Engineer: Which surface does the nanobody cover on this YbaB/EbfC family nucleoid-associated protein from Mesonia?

Target: MFGDMMNKLQETQKKVEETKERLKNVSLQESTTDDLLKITISAAREIKHIEIADELLEDKEQLEDYLILTLNKAIQKANDMHEAEIAAVAKEGMPNIPGMDMFK

Starting nanobody: EVQLVESGGGLVQAGESLRLSCAASGSVSLDEWVGWYRQPPGKQREGVAAIWDGRTLIYAESVKGRFAISKANAKNTVYLQMNSLRPEDTAVYYCKVDDEGEEYWGQGTQVTVSS

Predicted structure:
Amino acid sequence: MFGDMMNKLQETQKKVEETKERLKNVSLQESTTDDLLKITISAAREIKHIEIADELLEDKEQLEDYLILTLNKAIQKANDMHEAEIAAVAKEGMPNIPGMDMFK
Amino acid sequence: EVQLVESGGGLVQAGESLRLSCAASGSVSLDEWVGWYRQPPGKQREGVAAIWDGRTLIYAESVKGRFAISKANAKNTVYLQMNSLRPEDTAVYYCKVDDEGEEYWGQGTQVTVSS
């Protein structure tokens, strides 16, 4: 009984670490409703790409406002996915992302 | 009736780029799951890149940083930009769409990368 619990805990910890590595290859895109600013952030919470329309470059204050809003929203969504995927693997042994094991 | 039409494959030299396209026809949505898969010679089909739930991009480790998936909703088309191609990227590439519990596959397009 105790040895089985320890083995299961070790397997769960391994799955969680493997999931953290795979989440580096999962990205979320967040944009403003007018598509003038687009952010790509990984589910490991690293910003990968920022795309700024030329129109937005002509208004520094608008660009700064858009960056604050869009970056914070992107960070929140990436964190929510990261935490949800780790929780799913820790609780049920399987991630929410369908077919993730095919993407090695 | 749903059809997925792939294009853009061919023969290229290592280090070159290709852009694959998959145009979906019929009443199918690309909003749930659309992805690219490949089958290298003598190997099992493997995932390359996918868009899940409209905004989540998934890549195989072997193609991360070299390949980019995107879609154009107005054209109901998904793309795979393949940069810095290597001989090990040689495969038949398939697009797949999951929509409303159904799975749809294209016929495949051959990509051959010579050294």

Analyst: The target's V26–L28 strand, neighbouring helices, and the loop around P98 and F103. Numbering is sequential, not an antibody scheme. All structures and outcomes here are computed, not measured.

Engineer: Does the T56W, L57F variant gain or lose affinity?

Analyst: It gains greatly in predicted affinity, becoming the running best. Binder T56 touched target L28 and M81; tryptophan also reaches V26, S27 and K77, probably burying more nonpolar surface. Binder F57 keeps the backbone hydrogen bond to target S27.

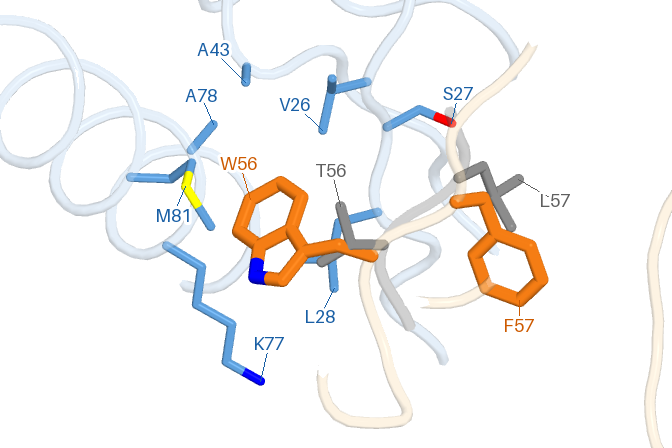
T56W and L57F near target L28 and M81, with old side chains gray, new ones orange and target residues blue. These views use one predicted model apiece and draw its polar contacts as dashes; some don't hold up in repeat predictions, and the text doesn't count them.

Engineer: Any binding penalty from adding W33F and D98F?

Analyst: None; it's a predicted bonus, and both mutations stay. Binder F33 gives up target F103 but keeps I97 and P98. Unlike the aspartate, binder F98 rests against target P98, plausibly because aromatic faces suit proline.

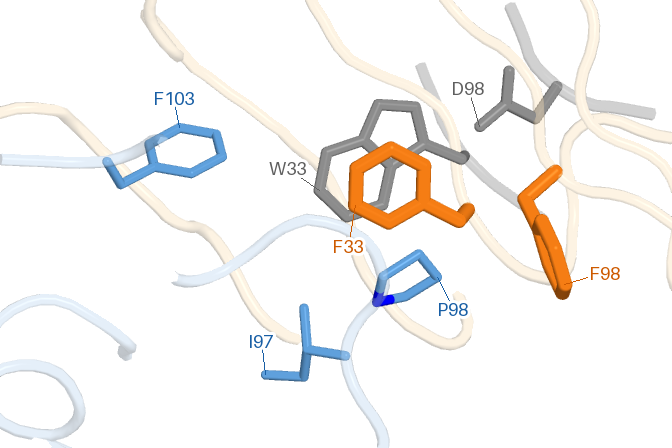
W33F and D98F near target I97, P98 and F103.

Engineer: Does R55Q, Y59H, K96R at least match the running best?

Analyst: It surpasses it in prediction and replaces it. Binder Q55 still touches target L28 but removes a positive charge near target K77, possibly easing repulsion. Binder H59 makes a backbone hydrogen bond with target N25, while position 96 stays marginal.

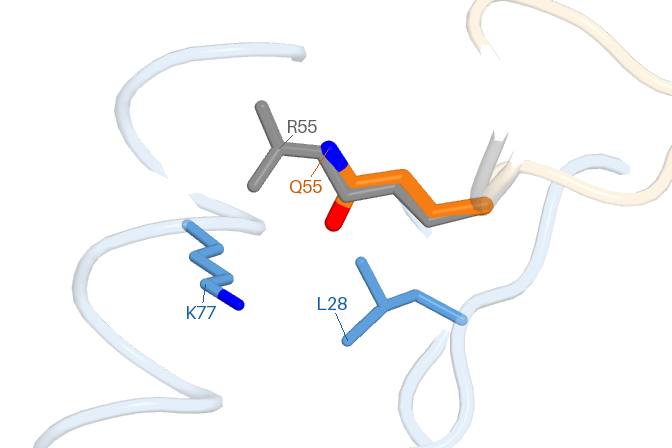
R55Q near target L28 and K77.

Engineer: How would Q55F and H59L change the interaction?

Analyst: They are predicted to weaken it. Binder F55 reaches only target L28, as glutamine did, and binder L59 loses the bond to target N25.

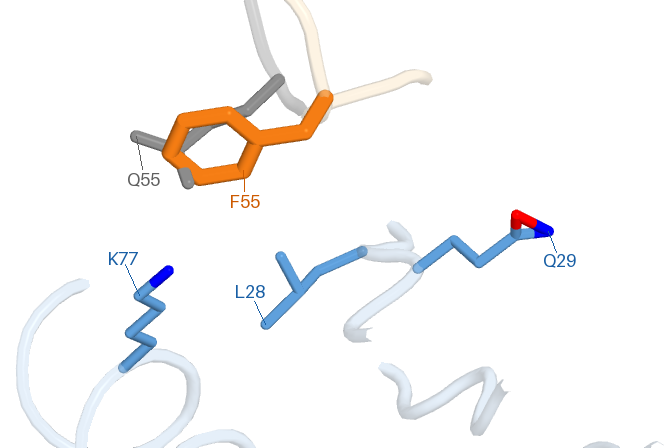
Q55F near target L28, Q29 and K77.

Engineer: Does affinity rise or fall with F33T, W52N and H59Y?

Analyst: Predicted affinity falls. Binder T33 gains a hydrogen bond to target P98's backbone, but asparagine loses tryptophan's packing against target N96–P98, and the backbone bond to target N25 goes. Those losses seem to dominate.

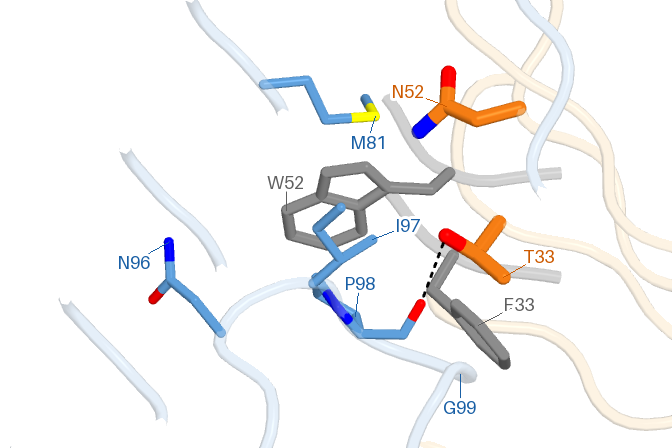
F33T and W52N near target N96, I97 and P98.

Engineer: Any penalty from F33M and F57I?

Analyst: Yes, a large predicted one. Binder M33 only grazes target P98, suggesting a flexible chain substitutes poorly for a ring. Binder I57 keeps its backbone bond, but H59 loses its own.

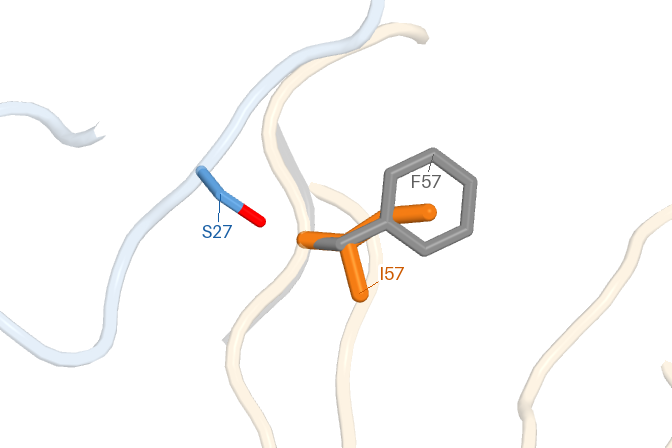
F57I near target S27.

Engineer: Is W56T, F57L, R96K as good as the running best?

Analyst: No, it is predicted to fall far short, with no reliable placement on the target. These reversions remove binder W56's broad packing, a plausible cause that this variant doesn't isolate.

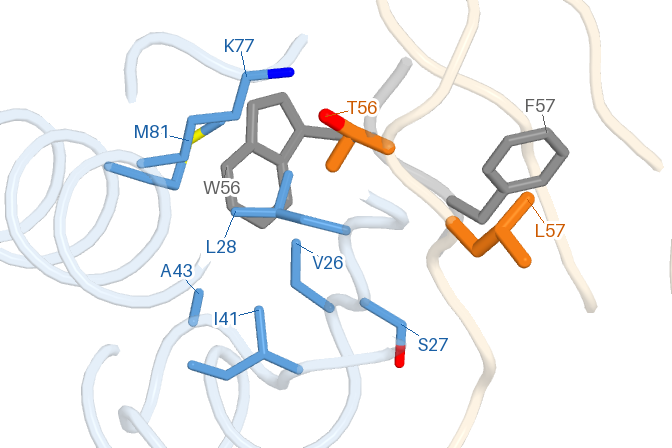
W56T and F57L near target V26, L28 and M81.

Engineer: What would W56I, F57L and F98W do to binding?

Analyst: Weaken it sharply, by prediction, leaving the pose uncertain. Isoleucine is hydrophobic but may be too short to span the target's strand and helix as binder W56 does.

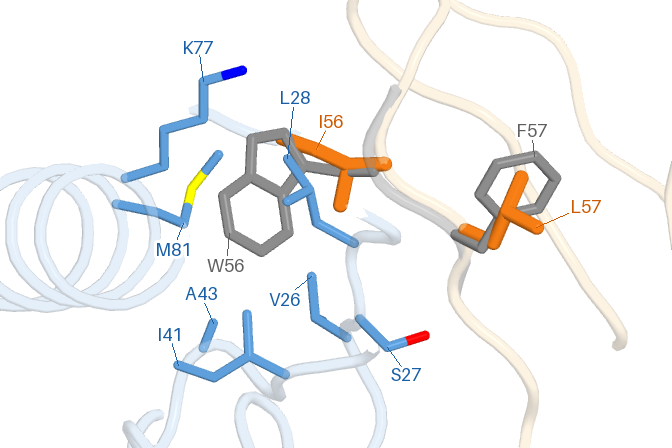
W56I and F57L overlaid on the earlier pose, near target L28 and M81.

Engineer: Do W56I and F98W alone gain or lose affinity?

Analyst: They lose heavily in predicted affinity, again without a dependable pose. Keeping binder F57 is no rescue, though either remaining mutation could contribute.

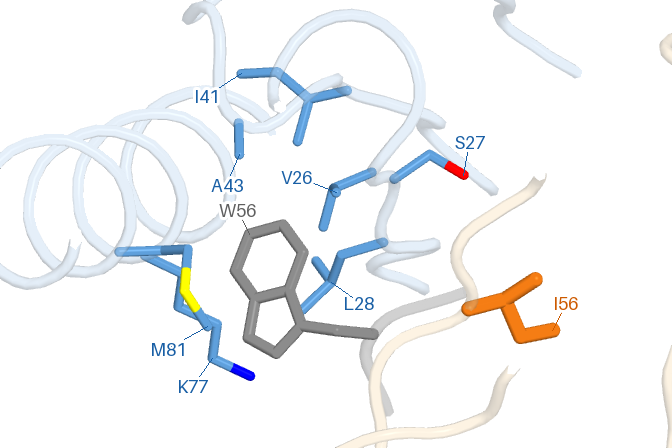
W56I overlaid on the earlier pose, near target L28, K77 and M81.

Engineer: Is there a cost to Q55V and F98Y?

Analyst: Yes, modelled binding is weaker. Valine still meets target L28, and tyrosine target P98, so the contacts don't explain it.

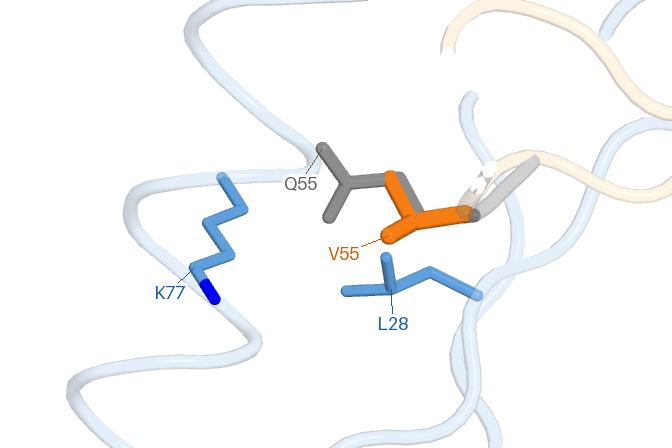
Q55V near target L28 and K77.

Engineer: With the running best as the bar, does F33M, F98L clear it?

Analyst: No, the prediction falls far below. Binder L98 still contacts target P98, but M33 scarcely does, and backbone bonds to target N25 and K104 disappear. The two rings may help seat the wider interface.

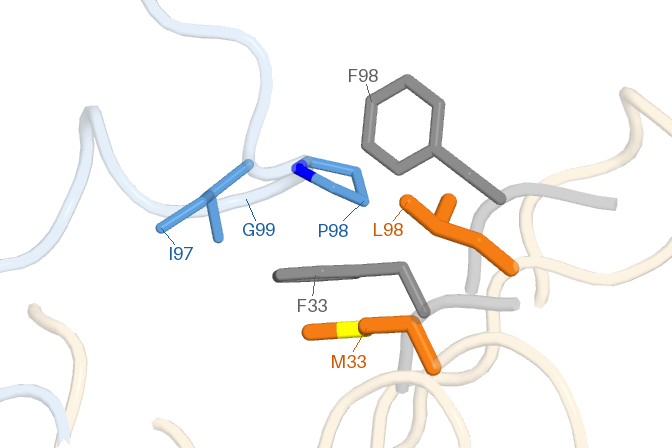
F33M and F98L near target I97, P98 and G99.

Engineer: How would F57W and I58F affect the interaction?

Analyst: It is expected to weaken greatly. Binder W57 adds contacts, but F58 trades target I97 for M100, and binder E61 loses its backbone bond to target K104. The extra bulk may displace the target's loop.

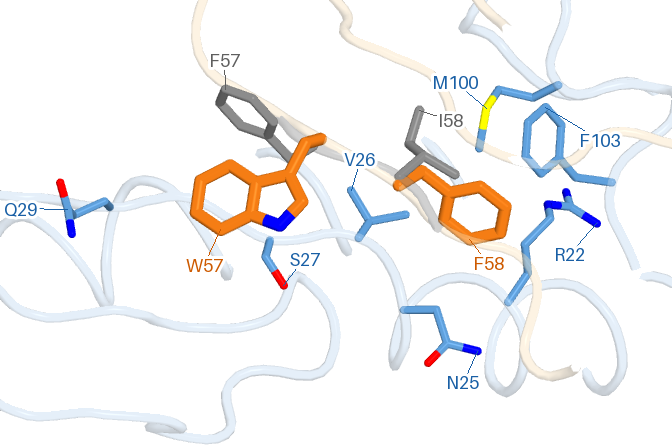
F57W and I58F near target V26, S27, M100 and F103.

Engineer: Is W52L, W56T an affinity gain or loss?

Analyst: A large predicted loss, with no trustworthy pose. Binder W52 covered the target's loop and W56 its strand and helix; smaller side chains probably cannot replace both supports.

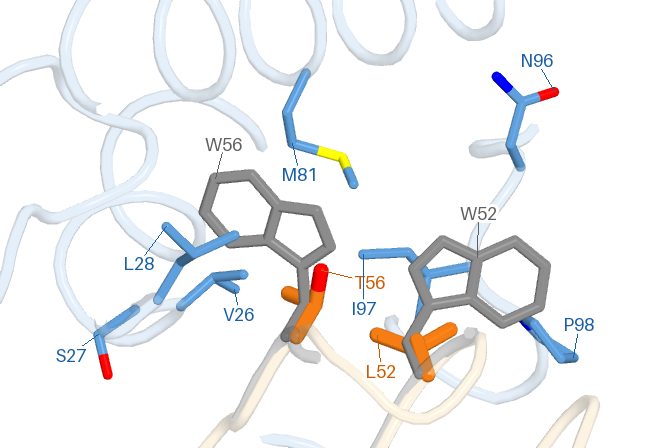
W52L and W56T overlaid on the earlier pose, near target L28, M81 and P98.

Engineer: Do Q55V and W56F carry a penalty?

Analyst: Yes, a steep computed one. Phenylalanine retains target V26, L28 and M81 but loses S27, A43, K77 and A78, while valine only skims the strand. The earlier Q55V variant suffered less, suggesting that tryptophan's reach matters.

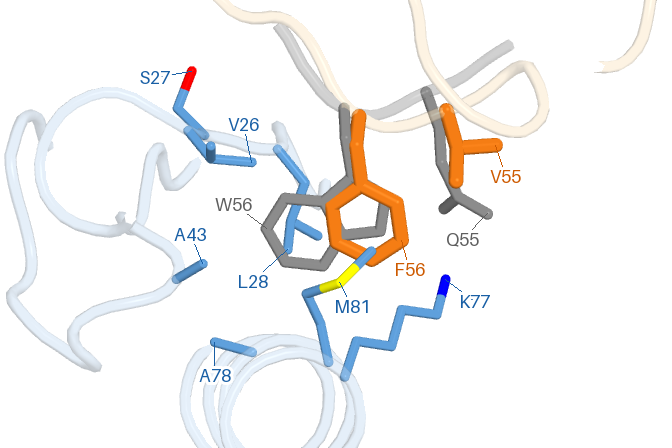
Q55V and W56F near target L28, A43, K77 and A78.

Engineer: Does Q55I, F57I hold up against the running best?

Analyst: No, it falls short in prediction. Binder I55 loosens contact with target L28, while I57 keeps its backbone bond. F57I fared worse alongside F33M, which hints that the methionine was costly.

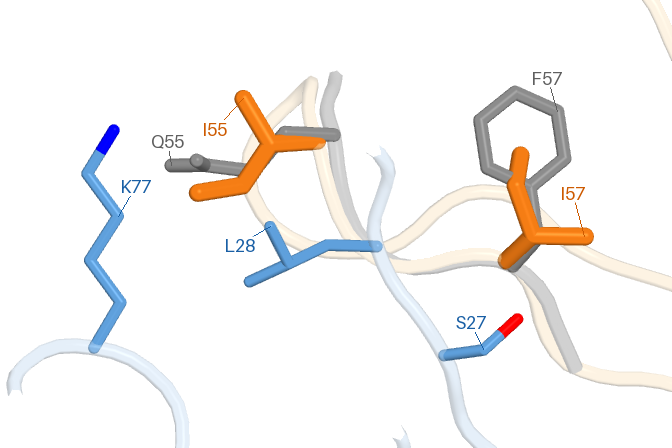
Q55I and F57I near target S27, L28 and K77.

Engineer: How would Q55S and F57L alter binding?

Analyst: They would weaken it, as modelled. Serine hardly reaches target L28, perhaps being too short, though the backbone bond to target S27 persists.

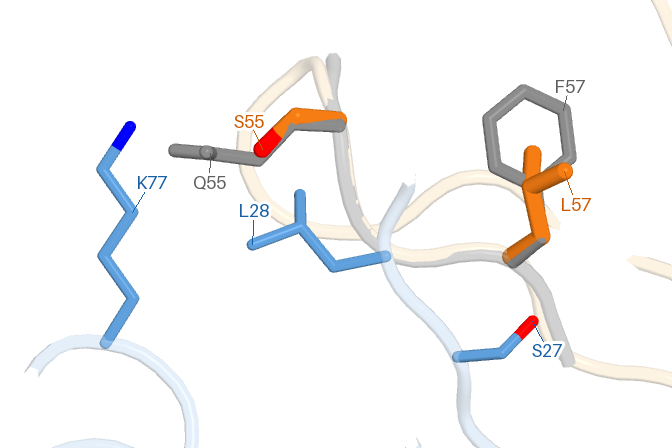
Q55S and F57L near target S27, L28 and K77.

Engineer: Which design is best overall?

Analyst: The one carrying W33F, R55Q, T56W, L57F, Y59H, K96R and D98F. It is predicted to bind far better than the start, with a confidently modelled interface.

Final nanobody: EVQLVESGGGLVQAGESLRLSCAASGSVSLDEFVGWYRQPPGKQREGVAAIWDGQWFIHAESVKGRFAISKANAKNTVYLQMNSLRPEDTAVYYCRVFDEGEEYWGQGTQVTVSS

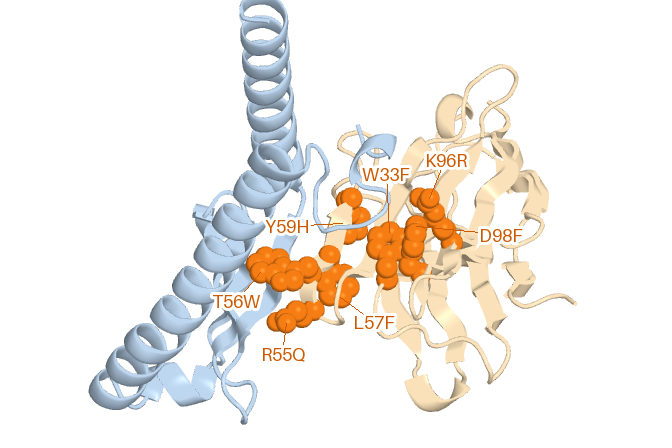
The final complex, with the target pale blue, the binder pale orange and mutated side chains as orange spheres.

Engineer: What does this target want from a binder?

Analyst: The predictions favor tryptophan at binder position 56, spanning the target's V26–L28 strand and the helix bearing K77 and M81. Around target P98 they favor aromatic rings: binder F33, W52 and F98. Binder F57 and H59 supply backbone bonds to target S27 and N25, with I58 packed between the target's strand and loop. Neutral glutamine is preferred at binder position 55, near target K77. Binder framework residues, including Y37 and A50, cover target M102 and F103, though alternatives there are untested.

The predictions argue against shrinking binder W52 or W56, removing the rings at 33 and 98, or enlarging 57 and 58 together. Every variant combines mutations, so these single-position preferences remain inferences.